Scientist: The binder covers a sheet of strands, with neighboring loops and a helix, on a tautomerase cis-CaaD-like domain-containing protein from Cytophagales.

The target is: MPVYSILSTKKLSALQKERVAKAVTDVHCDNTGAPSFLVTVLFQSGYPLQDKKNIQILGNIRKDGNRTPAMIEQLRQRMVQAVADALGFPLWRVDLDFLGVQSYWVWEIGQVVPPPGQEEGSFRATNTNPSRRVHR

The starting minibinder is: LKDDYKLPDLKDVEAVKKFLKEFGGFSDEEIKLAKSPSVLNVAVNNVDYAYKTKNSEIMLKVAKNIFKLAVKAAEIKMKKYISLTYVDENDPFD

Predicted complex (target, then binder):
């Protein structure tokens, strides 16, 4: 179940939410082949964001072995652009972190590293780790 | 992160529930609202994100609110047999 959470500093209007939800759903489905009824978009406002961002997107998606870091980065870039366009914000005001873990995503000495082509996910998917992007 | 902090296997529902209670501050009553494992797994991912940010206290509140919204979205989809574009609630930071 793809779940995109849209965190904004200010309340969005009903029209803005409709535009963003459509943009997120269209980009997700176009890039993954998923049917649109699987996509869930959630809105929260009033959250202080870092680095002068207006929008933080949290993408809960399955990062299975068929998705490369390049494919995930393309999805991220397209989604950030589409949401920025839908709201009329400059691109640098919108950010997206993909969330999604598999049992081998552990932070310990001796952690298991997935085979090549299965290292998609939160620690390699966007050339960023979600924990290391909080300041952007 | 702490050395004992470890994400649960998302296929192990009881480990997921234990993680949400221990690290997410979820109650048994809140967890029972989820009618499928996928909503609980979304909650795990957002709690993990909260622990990895500098503002983990605020982000834990965000994670719990995401869970409530995801439960509501799943209920609406089951009852209405409709594609739901989005769900929102009042600002959690009142």
């Amino acid at each position: 179940m793809p779940v995109y959470s849209i965190l904004s500093t200010k309340k969005l209007s009903a029209l803005q939410k409709e535009r963003v939800a459509k943009a997120v759903t269209d980009v997700h489905c176009d890039n993954t082949g998923a049917p649109s009824f699987l996509v869930t978009v959630l809105f929260q406002s009033g959250y202080p964001l870092q680095d002068k961002k207006n929008i933080q997107i949290l993408g809960n998606i399955r990062k299975d072995g068929n998705r490369t870091p390049a494919m995930i980065e393309q999805l991220r870039q397209r989604m950030v652009q589409a949401v920025a366009d839908a709201l009329g914000f400059p691109l640098w005001r919108v950010d997206l972190d993909f969330l999604g873990v598999q049992s081998y995503w552990v932070w310990e000495i001796g952690q298991v590293v997935p085979p090549p082509g299965q290292e998609e996910g939160s620690f390699r998917a966007t050339n960023t780790n979600p924990s290391r992007r909080v300041h952007r | 992160l702490k050395d004992d902090y470890k994400l649960p296997d998302l296929k192990d529902v009881e480990a997921v529930k234990k993680f949400l209670k221990e690290f997410g501050g979820f109650s048994d009553e809140e967890i029972k609202l989820a009618k499928s494992p996928s909503v609980l797994n979304v909650a795990v991912n957002n709690v993990d994100y909260a622990y990895k940010t500098k503002n983990s206290e605020i982000m834990l509140k965000v994670a719990k609110n995401i869970f409530k919204l995801a439960v509501k979205a799943a209920e609406i989809k089951m009852k209405k047999y409709i594609s739901l574009t989005y769900v929102d609630e009042n600002d959690p930071f009142d």

Colleague: Every structure and binding effect here is inferred by computation, not observed. Mutations are always in the binder, and their contact partners belong to the target.

Scientist: What does S38D/T85L do? S38 grazes target M1, and loop residue T85 grazes A21 and V41.

Colleague: It ranks better and becomes the incumbent, the design that subsequent steps build on. D38 stays peripheral, while L85 forms a backbone hydrogen bond with V41, possibly securing the loop along that strand.

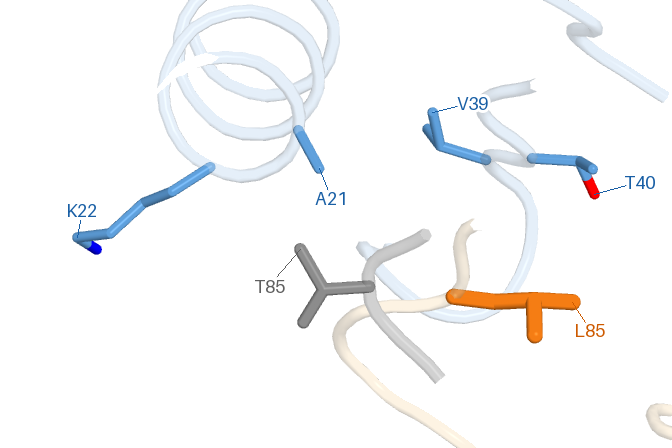
T85L beside target A21, K22, V39 and T40, with the old side chain gray, the new orange and target residues blue. Only one of the repeated predictions is pictured each time, with dashes for its possible hydrogen bonds; the discussion ignores those that don't recur across predictions.

Scientist: And E14D/N55M? E14 has no lasting contact, and N55 skims P48 and Q50.

Colleague: The ranking hardly moves, so the incumbent stays. M55 lies against P48, L49 and Q50, without evident benefit.

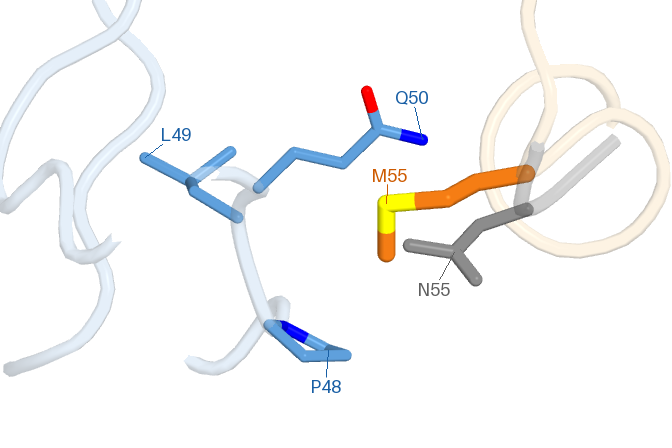
N55M beside target P48, L49 and Q50.

Scientist: What about Y49R/L69W/Y81W/E89D? Y49 covers L58 and L99 and hydrogen-bonds to D97; L69 meets L42, Y81 meets F37, and E89 meets Q44.

Colleague: It underperforms badly in silico. R49 forms a salt bridge with D97, D89 hydrogen-bonds to F43 and S45, and both tryptophans keep the old partners. Perhaps arginine suits the leucine patch poorly, or the larger rings crowd the interface.

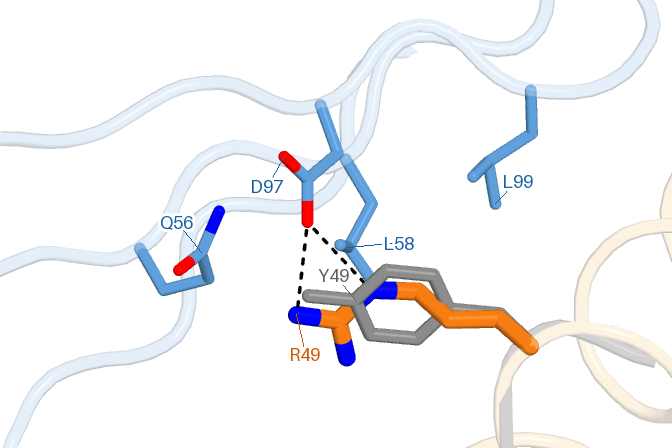
Y49R among target Q56, L58, D97 and L99.

Scientist: In K17E/N45D/K79Y/L85M, neither lysine has a steady partner, N45 hydrogen-bonds to N60, and L85 pairs with V41. What happens?

Colleague: The predicted effect is negative. D45 keeps only L99, and M85 trades V41 for A21. The lost hydrogen bonds may be responsible.

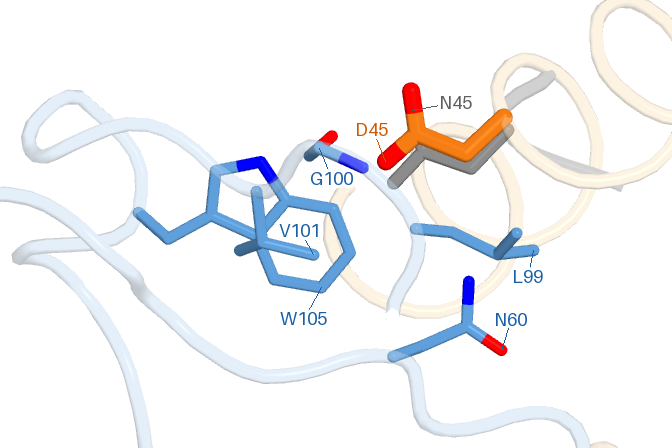
N45D near target N60 and L99, with the old binder overlaid on the new pose.

Scientist: How does Y81P/L85T fare, given Y81's contact with F37 and L85's bond to V41?

Colleague: It ranks about level and is not kept. P81 leaves F37, while T85 retains the backbone bond, which apparently does not require leucine.

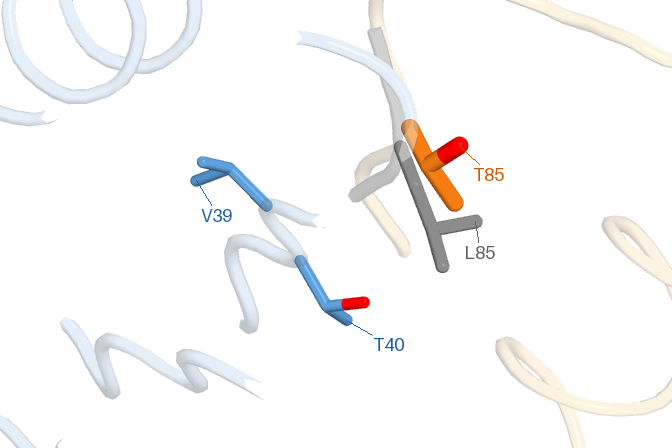
L85T beside target V39 and T40.

Scientist: And I58P/Y86D? I58 rests on Y47, and Y86 nestles among target K17, E18, A21, V41 and F43.

Colleague: That is predicted to impair binding. P58 loses contact, D86 keeps only K17, and binder V87 unpairs from V41. Proline may disturb its helix, and aspartate cannot replace an aromatic surface.

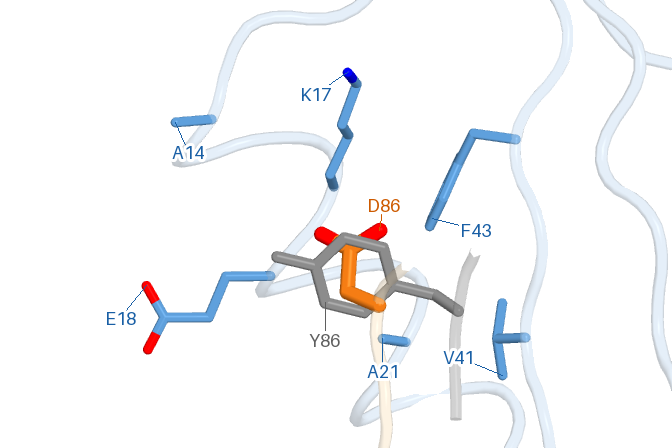
Y86D among target K17, E18, A21, V41 and F43.

Scientist: What of K17D/L69I? Binder K17 has no steady partner, and L69 leans on L42.

Colleague: It ranks worse. I69 still reaches L42, but binder V87 no longer does. Isoleucine's branching near the backbone may fit this helix less well, though the charge reversal could also matter.

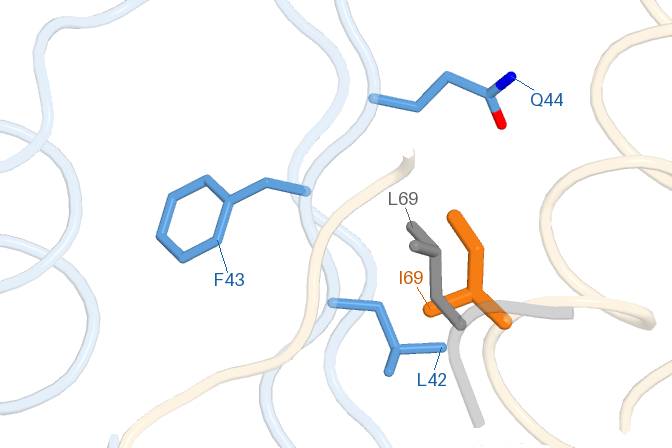
L69I beside target L42, F43 and Q44.

Scientist: L69F/L85Y changes the residues meeting L42 and V41. With what result?

Colleague: It is predicted to destabilize the complex greatly. F69 stays on L42, but Y85 loses the backbone bond, and binder Y86 leaves E18, A21 and V41. The added bulk probably displaces the loop.

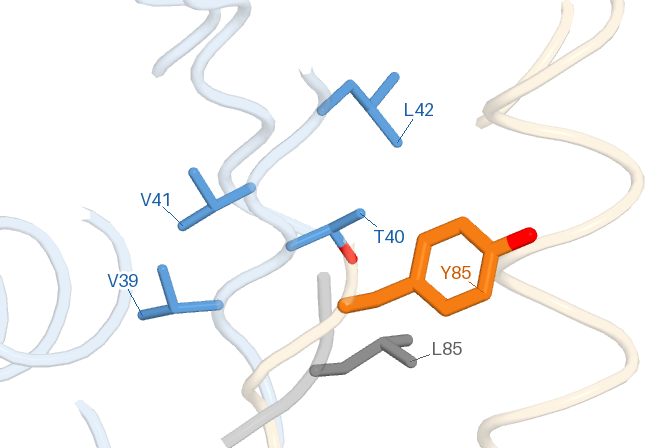
L85Y beside target V39, T40, V41 and L42.

Scientist: Consider N45D/A70T/K77R/Y81F. N45 bonds to N60, A70 grazes L42, K77 bonds to T40 and the F37 and L38 backbone, and Y81 touches F37.

Colleague: The predicted effect is neutral, leaving the incumbent in place. D45 keeps N60 and adds a salt bridge to R62, T70 remains marginal, and R77 and F81 largely preserve the old contacts, which may explain the tie.

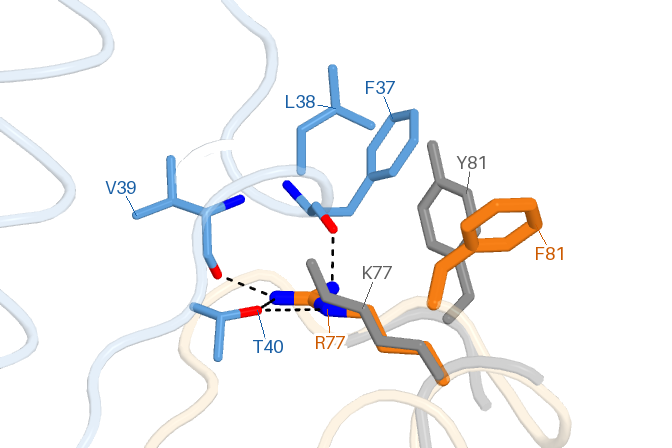
K77R/Y81F beside target F37, L38, V39 and T40.

Scientist: And E14L/L84E? Only L84 has steady partners, A21 and K22 on the target helix.

Colleague: It underperforms in silico. Neither new residue holds a contact, suggesting that glutamate gives up useful nonpolar packing at position 84.

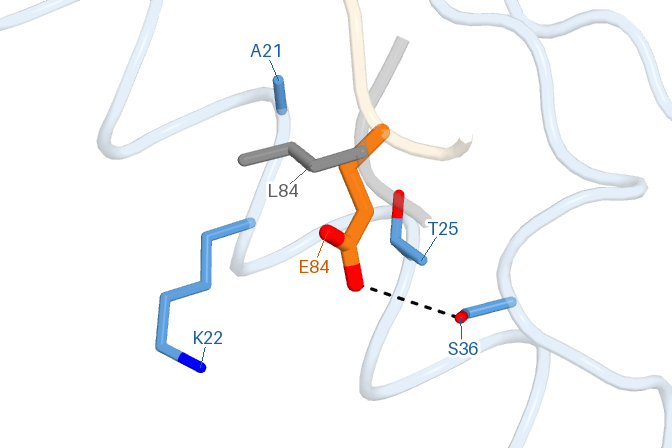
L84E near target A21, K22, T25 and S36.

Scientist: What about D9N/Y49I/K77L/N90D? D9 lacks a partner, Y49 covers L58, D97 and L99, K77 bonds around T40, and N90 brushes K11.

Colleague: It ranks far worse. I49 and L77 make only glancing contacts, as does D90 with K11 and K17. Losing the tyrosine's reach and hydrogen bond is a plausible cause, but no mutation is isolated.

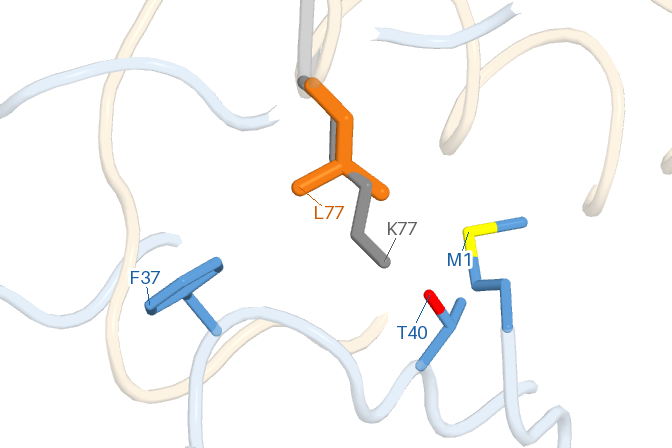
K77L near target M1, F37 and T40, with the old binder overlaid on the new pose.

Scientist: N45A/L85D alters the residues bonded to N60 and V41. How does it compare?

Colleague: The predicted effect is strongly negative. Both bonds vanish, D85 disengages, and binder Y86 and V87 also lose V41. A charge at position 85 may pull the loop off this nonpolar surface.

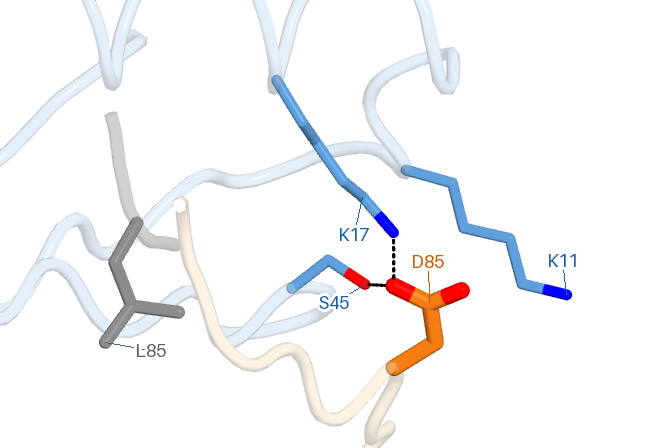
L85D with target K11, K17 and S45, the old binder overlaid on the new pose.

Scientist: And D3K/V16Q/N65D/N90D? D3 and V16 lack partners, N65 hydrogen-bonds to Q44, and N90 brushes K11.

Colleague: This step outperforms the incumbent in silico and replaces it. D65 hydrogen-bonds to Y47 while still touching Q44, and D90 forms salt bridges with target K11 and K17. Matching those charges probably helps, although N90D also appears in a much poorer combination.

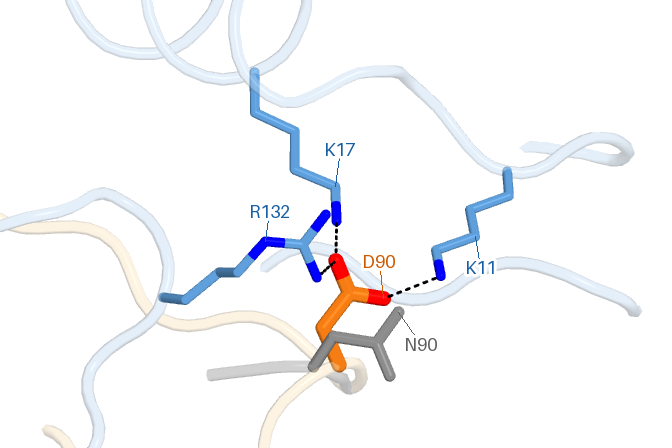
N90D near target K11, K17 and R132, with the old binder overlaid on the new pose.

Scientist: Take K54R/K79L/Y86R/D88N. K54 skims Q50, K79 is free, Y86 sits against A21, V41 and F43, and D88 forms a salt bridge with target K17.

Colleague: It is predicted to impair binding severely. Contacts at 54 and 79 are unchanged, but R86 disengages and N88 loses the bridge. Removing both the ring and the acid likely loosens the loop.

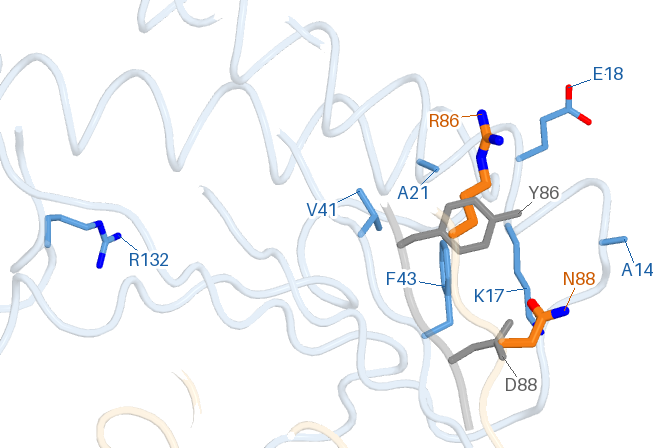
Y86R/D88N among target K17, A21, V41 and F43.

Scientist: What about I58W/I66D/V87K/D88Y? I58 touches Y47 and P48, I66 covers target S5 and L7, V87 pairs with the V41 and F43 backbone, and D88 bridges to K17.

Colleague: The design ranks far worse. W58 keeps its partners and D66 hydrogen-bonds to S5 and Q44, but K87 and Y88 detach. Lost strand pairing and a partly buried charge could both contribute.

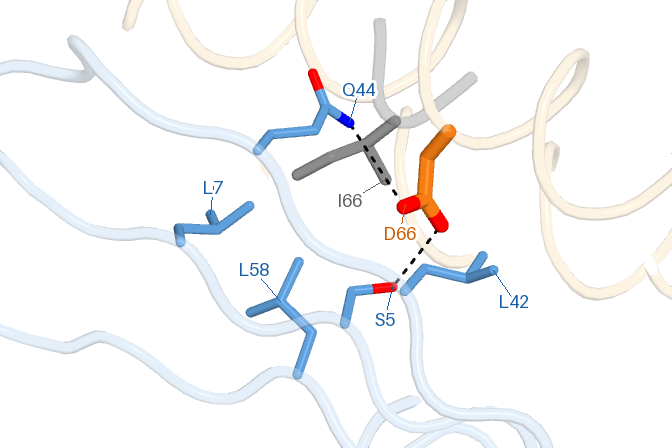
I66D among target S5, L7, L42, Q44 and L58.

Scientist: And K77E/P92L? K77 bonds to T40 and the L38 backbone, while P92 has no steady partner.

Colleague: The pair is predicted to improve binding and is carried forward. E77 forms a salt bridge with R124, while L92 stays free. In the shifted pose, binder S83 bonds to the F37 backbone, and L85 exchanges its V41 bond for contact with E18 and A21. The new charge pair may favor this arrangement.

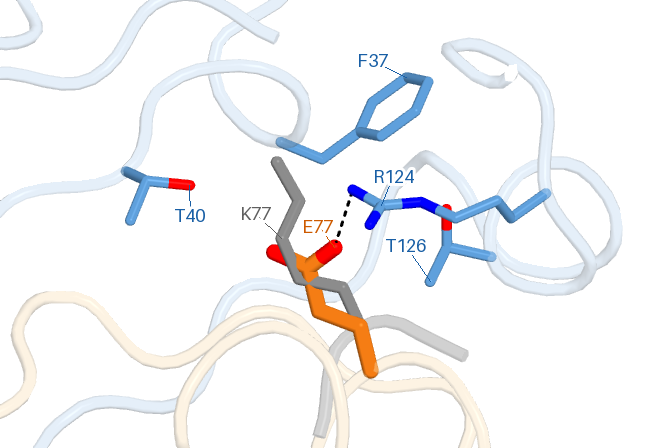
K77E near target F37, T40 and R124, with the old binder overlaid on the new pose.

Scientist: How about K61V/I66A? K61 lies against Y47, and I66 against target S5 and L7.

Colleague: Predicted binding is essentially unchanged, so the incumbent stands. Both smaller residues make only faint contact, but binder M59 now reaches target L7, perhaps compensating.

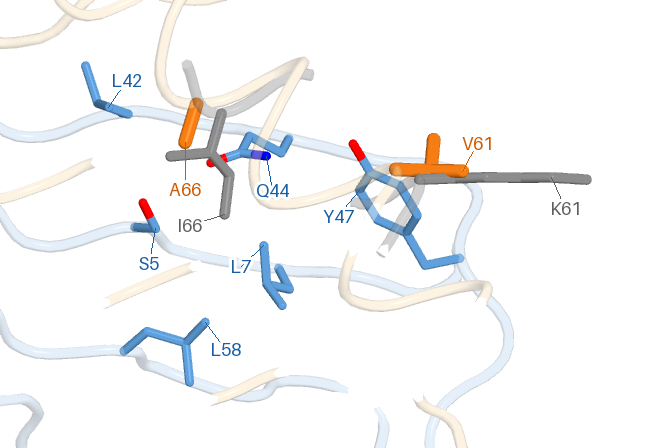
K61V/I66A near target S5, L7, Q44 and Y47.

Scientist: And E77D/V87W? E77 bridges to R124; V87 pairs with V41 and F43 and touches L42.

Colleague: It is predicted to destabilize the complex markedly. W87 retains those contacts, but D77 loses R124, and binder S83 loses its F37 bond. Aspartate may be too short, though tryptophan's bulk cannot be excluded.

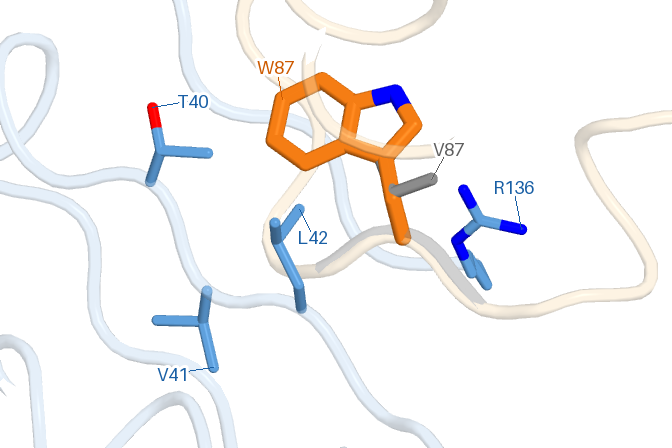
V87W beside target T40, V41, L42 and R136.

Scientist: Which design is best overall?

Colleague: The one carrying D3K/V16Q/S38D/N65D/K77E/T85L/N90D/P92L, which ranks far better than the start and has a confidently predicted interface.

Its sequence is: LKKDYKLPDLKDVEAQKKFLKEFGGFSDEEIKLAKSPDVLNVAVNNVDYAYKTKNSEIMLKVAKDIFKLAVKAAEIEMKKYISLLYVDEDDLFD

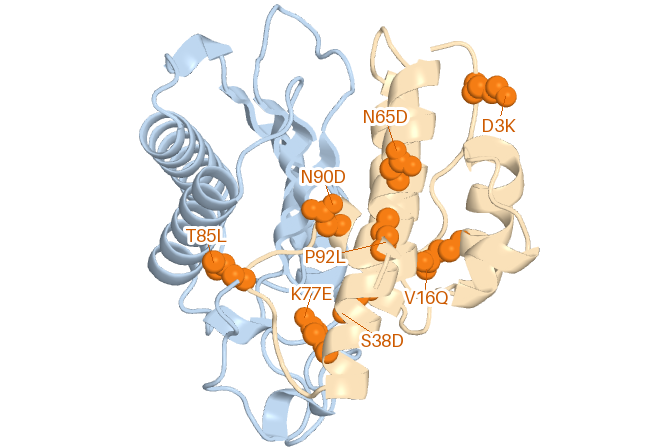
The final complex, with the target pale blue, the binder pale orange and side chains differing from the start as orange spheres.

Scientist: So what does this target want from a binder?

Colleague: The predictions favor a loop paired backbone to backbone with target V41 and F43, carrying leucines at 84 and 85, tyrosine at 86 and valine at 87. In the final model, that loop also engages the target's tail around V134. Over the sheet, they favor binder Y49 against L58, D97 and L99, leucine at 69 against L42, and a side chain at 45 that hydrogen-bonds to N60.

Around this core, they favor binder acids facing target bases: D38 with R62, E77 with R124, and D88 with K17. Since mutations come in groups, individual preferences remain inferences. Even so, the predictions argue against charges at 84 through 87, large rings at 69, replacing either tyrosine at 49 or 86, and shortening the glutamate at 77.